Sequence edits in a nanobody designed against a DUF882 domain-containing protein

The target was a DUF882 domain-containing protein: MTKNFKLKEFECKCGCDMPLEVYENIIKLASQLQFLRDYTGRPITINSAYRCPEHNEKVGGSKTSQHLLGKAADITIQSLKPAEVFVLIEDLIDMGHMLQGGLGLYDTFVHYDIRKTKARWNG

The starting nanobody, numbered sequentially and not by an antibody scheme, was: DVQLVESGGGLVQPGGSLRLSCAASESFDSLRMSAWYRQGPGEQRELVAVILVGDIIKYADSVKGRFTISRDNAKNMVYLLMSNLRPEDTAVYYCNRRSDDPWGQGTQVTVSS

Modelled complex:
Amino acid sequence: MTKNFKLKEFECKCGCDMPLEVYENIIKLASQLQFLRDYTGRPITINSAYRCPEHNEKVGGSKTSQHLLGKAADITIQSLKPAEVFVLIEDLIDMGHMLQGGLGLYDTFVHYDIRKTKARWNG
Amino acid sequence: DVQLVESGGGLVQPGGSLRLSCAASESFDSLRMSAWYRQGPGEQRELVAVILVGDIIKYADSVKGRFTISRDNAKNMVYLLMSNLRPEDTAVYYCNRRSDDPWGQGTQVTVSS
């Protein structure tokens, strides 16, 4: 997958197979997270990435969730608070180092996705 | 809009030092990036140094080990300490914090004997 990220870290929690288009999106997403890992020098934990439709419904996810497409990851970064992770990724997007997408600040993690259009929220 | 004013440039001999300053008309957000860019004659503006949240600092390879970025949030100031200057460092230097902020006038640095 990449130097620091394996495909298993992006798989649906239910253990189902990943569709081809989801896999292609995960490759792109993983490259973004690998850049972030290299740039910060800090370990990144992926709390959740691809969610199949069944699992997404079970956890109360939106029907339009980017997790359904393999375009999103909920992450933490070692030694950074979620608010710090949020502004860091926002700055890296602004500099053109990371792909534009959705960025959501939650109490214990940050949602990042590569939907291309800008979206910002607090969870 | 935020106004960014660069200062501290000038004419200096090779091997010399300069300290550039950047003042903002409004308080800097201590959680946001602060960056220095430069633009040489006929060149595109390039990133020189950036300081990000968590004290993450990055430099262009061409200035690594010679330039130091810092900031003083209490004074709303960002600095670039330039040491061992070379003729290829000749450029107009700009500070910035966001891509949608207007660029300032910059400060000219000229390294010549």
């Amino acid at each position: 997958m990449t130097k620091n990220f394996k495909l298993k870290e992006f798989e649906c929690k239910c253990g189902c197979d990943m569709p081809l288009e989801v896999y292609e999106n995960i490759i792109k997403l993983a490259s973004q997270l690998q850049f972030l890992r290299d740039y910060t020098g800090r370990p990144i934990t992926i709390n959740s990435a691809y969610r199949c439709p069944e699992h997404n419904e079970k956890v109360g996810g939106s029907k339009t969730s980017q997790h359904l497409l393999g375009k999103a990851a909920d992450i933490t970064i070692q030694s950074l608070k979620p608010a710090e992770v949020f502004v860091l990724i926002e700055d890296l997007i602004d500099m053109g180092h990371m792909l534009q997408g959705g960025l959501g600040l939650y109490d214990t993690f940050v949602h990042y996705d590569i939907r291309k259009t800008k979206a910002r929220w607090n969870g | 809009d935020v106004q960014l004013v660069e200062s501290g440039g000038g004419l200096v001999q090779p091997g010399g030092s300069l300290r550039l300053s950047c003042a903002a008309s409004e308080s800097f957000d201590s959680l946001r990036m602060s960056a220095w860019y430069r633009q040489g004659p006929g060149e595109q503006r390039e990133l020189v140094a950036v300081i990000l949240v968590g004290d993450i600092i990055k430099y262009a390879d061409s200035v690594k080990g010679r330039f130091t970025i810092s900031r003083d949030n209490a004074k709303n100031m960002v600095y670039l300490l330039m040491s061992n200057l070379r003729p290829e460092d000749t450029a107009v230097y700009y500070c910035n914090r966001r891509s949608d902020d207007p660029w300032g006038q910059g400060t000219q640095v000229t390294v010549s004997s």

All structures and changes in binding described here were predicted by computer, and none was measured in the laboratory.

The first mutant carried G54D in CDR2, where the backbone of Gly54 hydrogen-bonded to target Arg42. Computed binding fell sharply, and the starting design remained the baseline, the best design so far. No reliable pose was obtained. Target Glu84 lay nearby and may have repelled the added carboxylate.

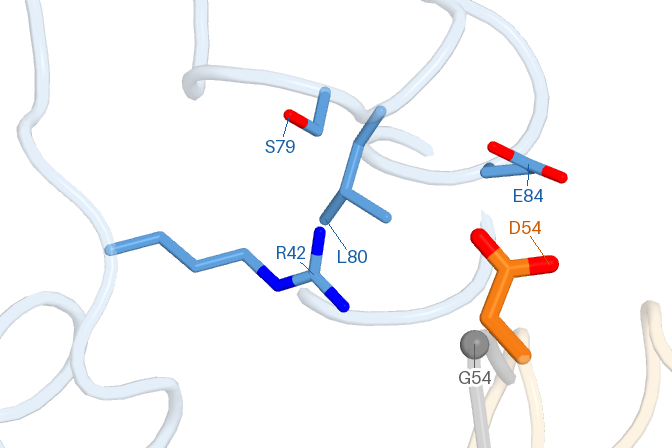
G54D near target Arg42, Ser79, Leu80 and Glu84, with the old residue in gray, the new one in orange and target residues in blue. Throughout, dashed lines are the polar contacts of just the one model drawn; the text goes by what most predictions agree on, which may be fewer bonds.

The edit V50I enlarged a CDR2 valine that rested against target Met95. It was expected to reduce affinity and was not kept. The new contacts were uncertain, but there may have been little room for an extra carbon beside Met95.

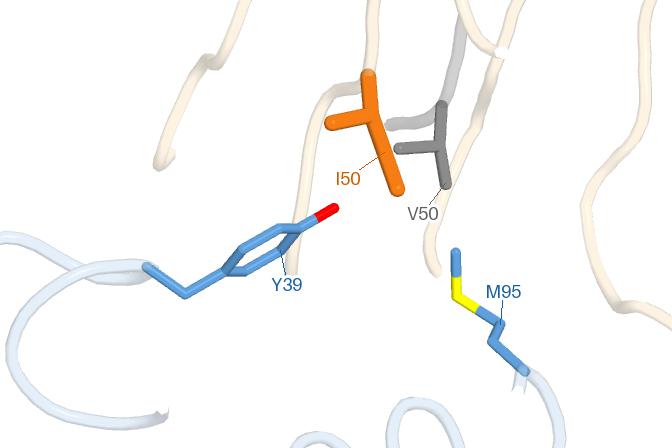
V50I with target Tyr39 and Met95.

In CDR1, M33N replaced a methionine that lay against target Asp91 and Met95 and hydrogen-bonded to Asp91 through its backbone. The edit was predicted to destabilize the complex severely and was dropped. The mutant could not be placed with confidence. Asparagine was probably too short to cover the surface that methionine had reached.

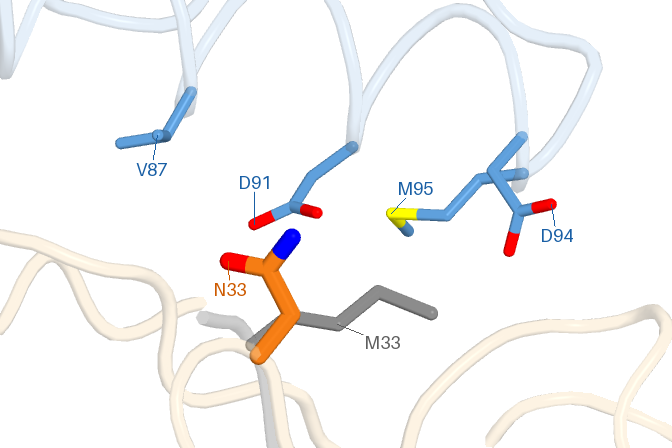
M33N, overlaid on the baseline pose, with target Asp91, Asp94 and Met95.

The next mutant combined L31M in CDR1 with L52F in CDR2. Leu31 had only grazed target Val87 and Asp91, while Leu52 had contacted target Tyr39 and Leu88. Together the edits were expected to enhance affinity, and both entered the baseline. Met31 settled against target Ala83, Glu84 and Val87. Phe52 kept the leucine's contacts and also reached target Asp91, Leu92 and Met95. The ring seemed to fill a largely hydrophobic site between helices more completely, although this comparison could not divide the credit between the edits.

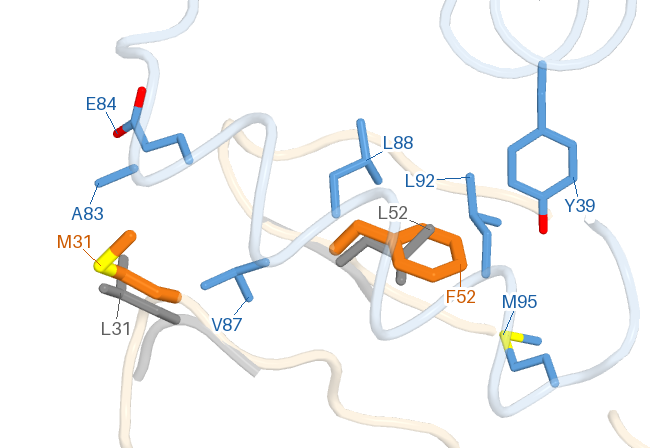
L31M and L52F with target Tyr39, Ala83, Glu84, Val87, Leu88, Leu92 and Met95.

V53S put a small polar residue in place of the CDR2 valine that touched target Glu84 and Leu88. Computed binding went down steeply, so valine stayed. No dependable structure emerged, but serine presumably offered too little nonpolar surface to this face of the helix.

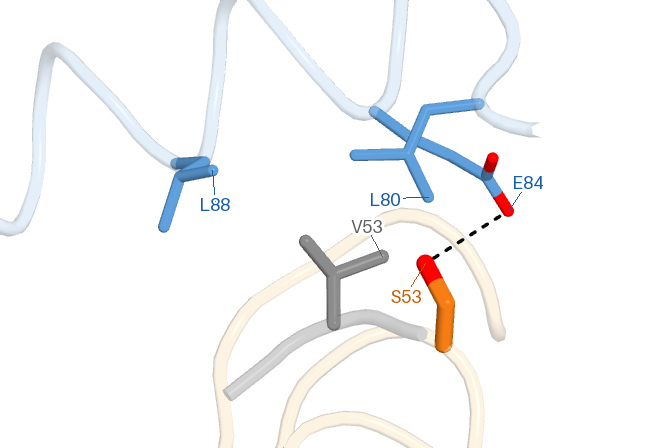
V53S with target Leu80, Glu84 and Leu88.

Further along CDR2, I56E changed an isoleucine that leaned on target Thr40 and Arg42. This was expected to hurt considerably and was not carried forward. The pose was unresolved. Glutamate could in principle have paired with Arg42, but any such benefit was apparently outweighed, perhaps by lost nonpolar packing and the cost of partly burying a charge.

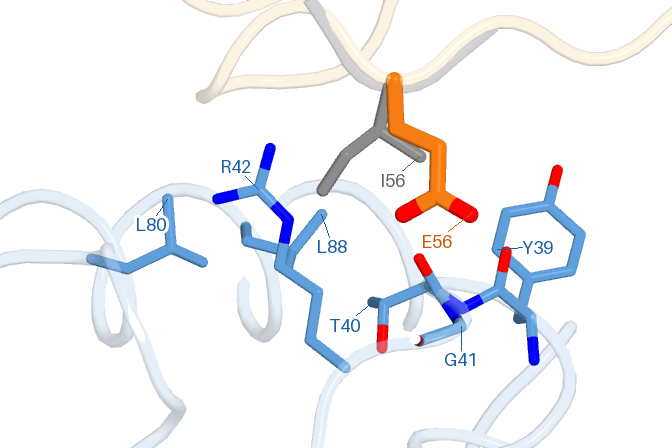
I56E, overlaid on the baseline pose, with target Thr40, Arg42, Leu80 and Leu88.

F52L was then paired with S99D in CDR3. Phe52 sat among target Tyr39, Leu88, Asp91, Leu92 and Met95, whereas Ser99 made only marginal contact with target Asp94 in this baseline. The pair was predicted to destabilize the complex greatly, and neither edit was kept. The binding geometry could not be established. Leucine may have underfilled the ring's site, and Asp99 may have been repelled by Asp94, but the effects were not separated.

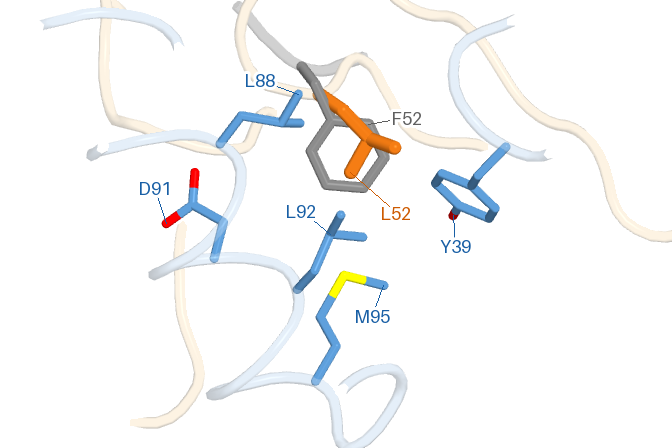
F52L, overlaid on the baseline pose, with target Tyr39, Leu88, Asp91, Leu92 and Met95.

Another double mutant, F52Y with K58E, added a hydroxyl to the same ring and reversed a charge in CDR2. Lys58 had lain along target Tyr39 and hydrogen-bonded to its backbone. A large reduction in affinity was expected, and the baseline stood. The model gave no trustworthy contacts. Glutamate cannot donate a side-chain hydrogen bond as lysine does, and a hydroxyl can be costly in a hydrophobic site, so either edit or both could have been responsible.

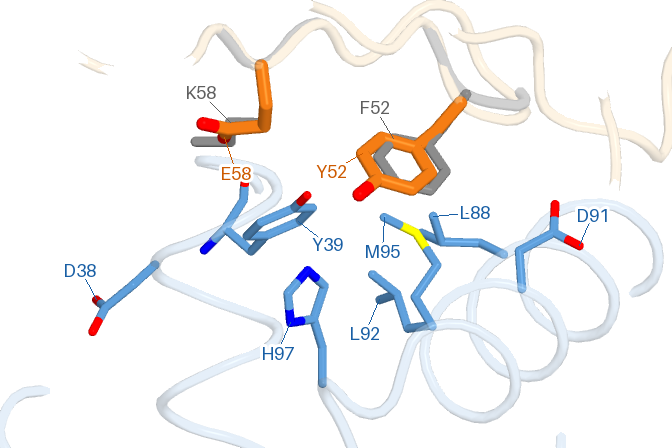
F52Y and K58E, overlaid on the baseline pose, with target Asp38, Tyr39, Leu88, Leu92 and Met95.

R32H altered the CDR1 arginine that formed salt bridges with target Asp91 and Asp94. Computed binding dropped far below that of the baseline, and arginine was retained. The mutant had no well-defined pose. Histidine is shorter and mostly uncharged at neutral pH, so it probably could not sustain the pairing with these acids.

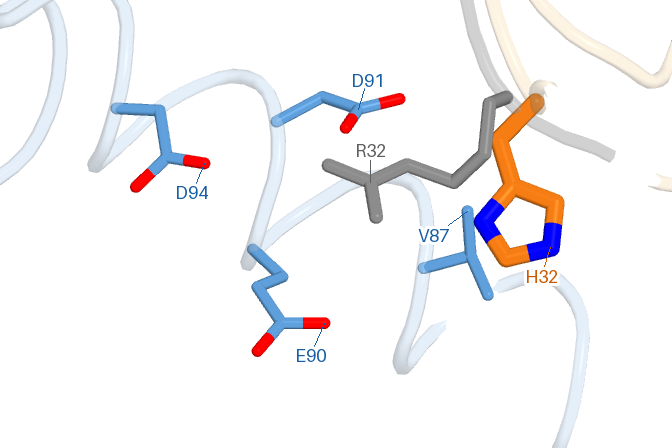
R32H, overlaid on the baseline pose, with target Val87, Glu90, Asp91 and Asp94.

G54R placed a long, positively charged side chain at the CDR2 glycine whose backbone bonded to target Arg42. It was predicted to stabilize the complex and joined L31M and L52F in the baseline. In place of the Arg42 bond, Arg54 hydrogen-bonded to the backbone of target Ser79, lay against Leu80 and Glu84, and formed a salt bridge with Glu84. Elsewhere, the binder's framework residue Leu47 gained contact with target Met95, while binder Val53 lost contact with target Leu88. The opposite results for aspartate and arginine suggested that this position had room for a side chain, provided its charge suited Glu84.

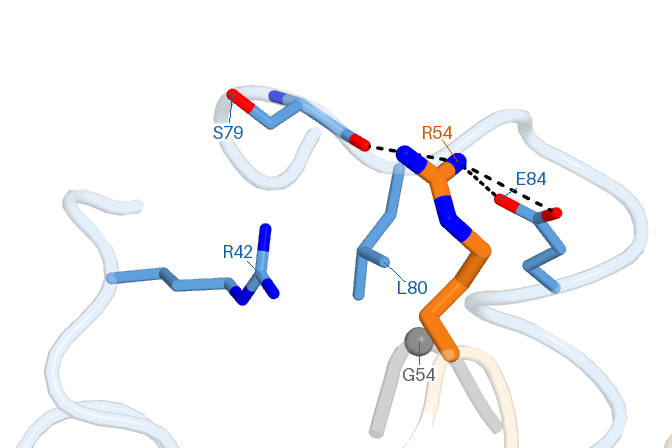
G54R with target Arg42, Ser79, Leu80 and Glu84.

On this baseline, F52L was made alone, removing the ring that touched target Tyr39, Leu88, Asp91, Leu92 and Met95. The edit was expected to hurt, and Phe52 stayed. Leucine reached only Tyr39 and Leu88, and renewed contact between binder Val53 and target Leu88 did not make up the difference. This isolated a contribution from phenylalanine, most likely its broader packing, while leaving open how much L31M had added.

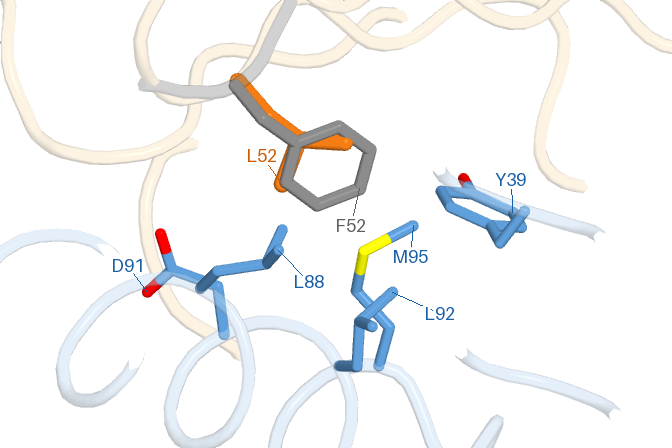
F52L with target Tyr39, Leu88, Asp91, Leu92 and Met95.

In CDR3, R98S removed an arginine that lay close to another positive charge, target Lys118. Computed binding went down markedly, and the edit was discarded. No reliable pose remained. The contacts did not explain this result, since relieving a repulsion would ordinarily be favorable. Arg98 may have supported the shape of the binder's own loop.

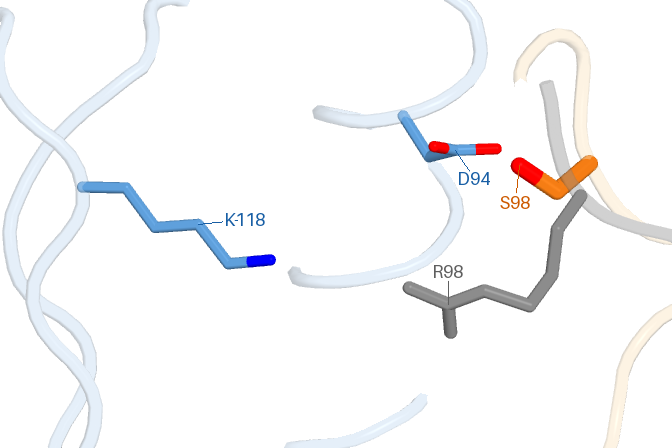
R98S, overlaid on the baseline pose, with target Asp94 and Lys118.

M31K introduced a positive charge at the CDR1 methionine that covered target Ala83, Glu84 and Val87. It was expected to reduce affinity substantially and was not adopted. The placement of the mutant was uncertain. Despite the nearby glutamate, the alanine and valine made this a fairly nonpolar patch, where shedding the water around a lysine would probably be costly.

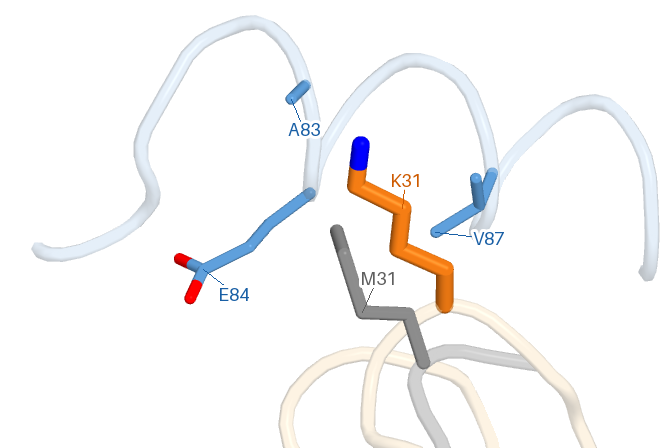
M31K, overlaid on the baseline pose, with target Ala83, Glu84 and Val87.

V53I lengthened the CDR2 valine, which in this baseline contacted target Glu84 and Val87. Strong destabilization of the complex was predicted, so the baseline was unchanged. Ile53 still touched Glu84 but no longer met Val87. That loss alone hardly accounted for so large an effect. Taken with V53S, the result suggested a position sensitive to size and shape, where hydrophobicity was not enough.

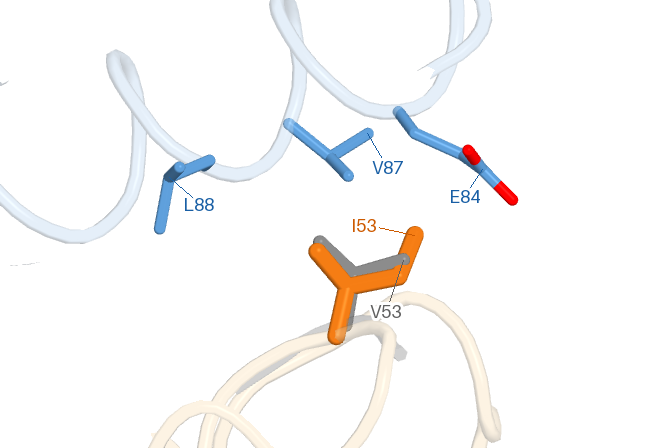
V53I with target Glu84, Val87 and Leu88.

F52M and S99Y were introduced together. Phe52 occupied its site among target Tyr39, Leu88, Asp91, Leu92 and Met95, and Ser99 now hydrogen-bonded to target Asp94 through both backbone and side chain. The combination was expected to hurt badly and was set aside. Met52 touched only Tyr39 and Leu88, Tyr99 rested on Asp94 without the hydrogen bonds, and binder Leu47 lost contact with target Met95. Both reduced packing and lost polar bonds were plausible causes, in unknown proportion.

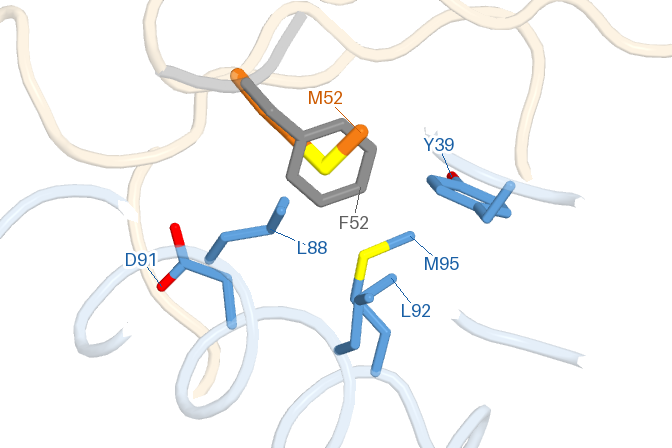
F52M with target Tyr39, Leu88, Asp91, Leu92 and Met95.

M31D put a short acidic residue where methionine met target Ala83, Glu84 and Val87. Computed binding declined steeply, and Met31 was kept. The new contacts could not be determined, though repulsion from Glu84 was possible. Because lysine had also fared poorly, the simpler inference was that this patch preferred an uncharged, nonpolar partner.

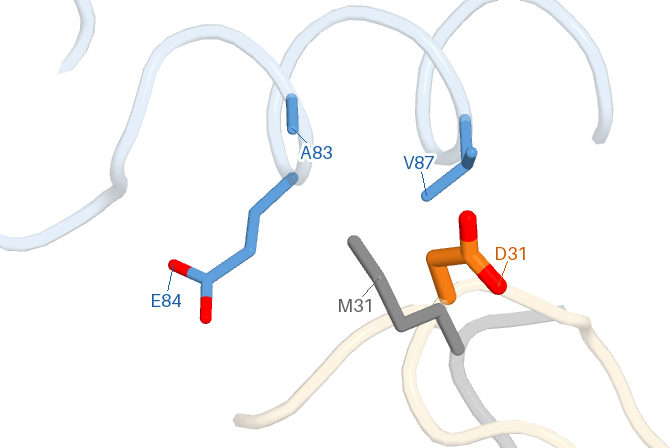
M31D, overlaid on the baseline pose, with target Ala83, Glu84 and Val87.

With F52T, a small branched residue replaced the ring that spanned target Tyr39, Leu88, Asp91, Leu92 and Met95. This was expected to reduce affinity greatly and was not retained. The model did not settle on a pose. Threonine is smaller and more polar than leucine, and its larger penalty was consistent with a need for hydrophobic bulk here.

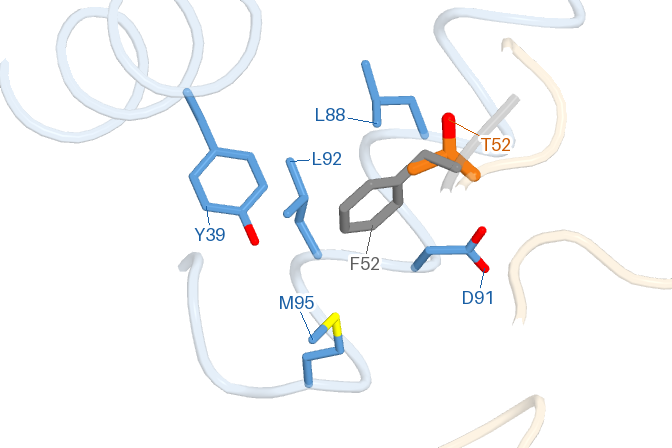
F52T, overlaid on the baseline pose, with target Tyr39, Leu88, Asp91, Leu92 and Met95.

R32T was combined with V53I. In this baseline Arg32 lay against target Val87 and formed salt bridges with Glu90 and Asp91, while Val53 touched target Glu84 and Val87. The pair was predicted to destabilize the complex severely, and both edits were dropped. No credible binding mode was found. Threonine could not have replaced the salt bridges, but V53I had carried a large penalty by itself, so the cost of R32T remained unknown.

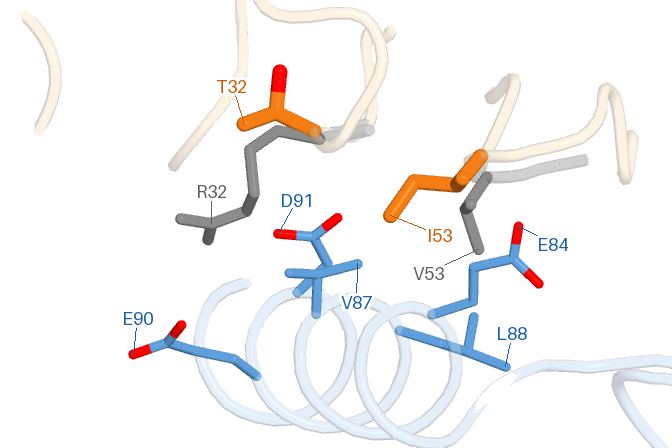
R32T and V53I, overlaid on the baseline pose, with target Glu84, Val87, Leu88, Glu90 and Asp91.

M33R changed the CDR1 methionine that contacted target Asp91 and Met95 and made a backbone hydrogen bond to Asp91. Computed binding went up, and the edit was kept. Arg33 preserved those interactions, extended to target Asp94, and formed salt bridges with both aspartates. Unlike asparagine, arginine apparently had a long enough aliphatic stem to stand in for methionine, while its charged tip complemented the acidic helix.

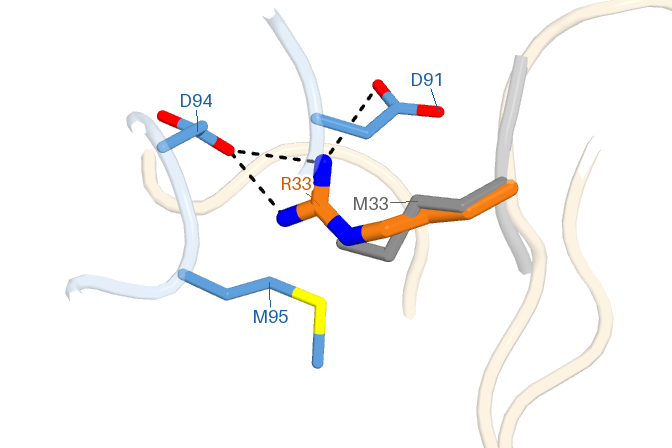
M33R with target Asp91, Asp94 and Met95.

The best design overall carried L31M, M33R, L52F and G54R. Its interface was modelled with confidence, and its computed binding was far above that of the starting design. Its sequence was: DVQLVESGGGLVQPGGSLRLSCAASESFDSMRRSAWYRQGPGEQRELVAVIFVRDIIKYADSVKGRFTISRDNAKNMVYLLMSNLRPEDTAVYYCNRRSDDPWGQGTQVTVSS

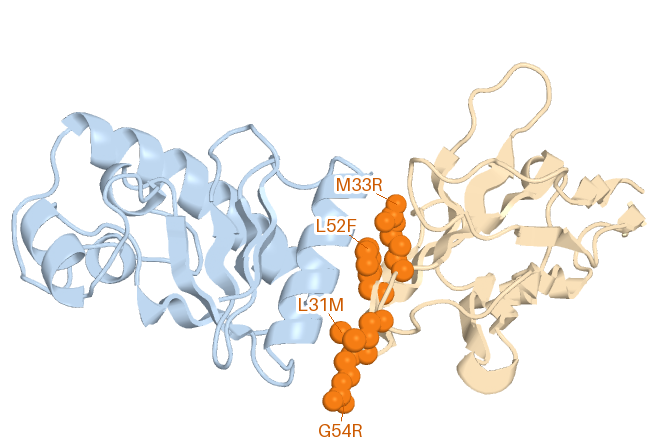
The whole final complex, with the target in pale blue, the binder in pale orange and the side chains that differ from the start as orange spheres.

Overall, the predictions favored a binder that combined close nonpolar packing with positive charges directed at the acids of the target helix bearing Glu84, Asp91 and Asp94. The packing centered on binder position 52, where phenylalanine best filled the site lined by target Tyr39, Leu88, Leu92 and Met95. Around it, the favored binder residues were an uncharged methionine at 31, compact valines at 50 and 53, and a nonpolar isoleucine at 56. Arginine was favored at binder positions 32 and 33, facing target Asp91 and its acidic neighbors, and at 54, facing target Glu84. Binder Lys58 and Ser99 supplied hydrogen bonds to target Tyr39 and Asp94, respectively, although neither was edited alone, and binder Arg98 was preferred to serine for reasons the contacts did not reveal.

The predictions argued against new acidic residues at this interface, since every mutant that gained one fared much worse, although those at binder positions 58 and 99 came with a second edit. They also disfavored shorter side chains at binder positions 32 and 33, smaller ones at 52, extra bulk at 50, and either serine or isoleucine at 53. Added positive charge was expected to help where a long side chain could reach a target carboxylate while still packing against the surface, whereas charge of either sign was disfavored at position 31.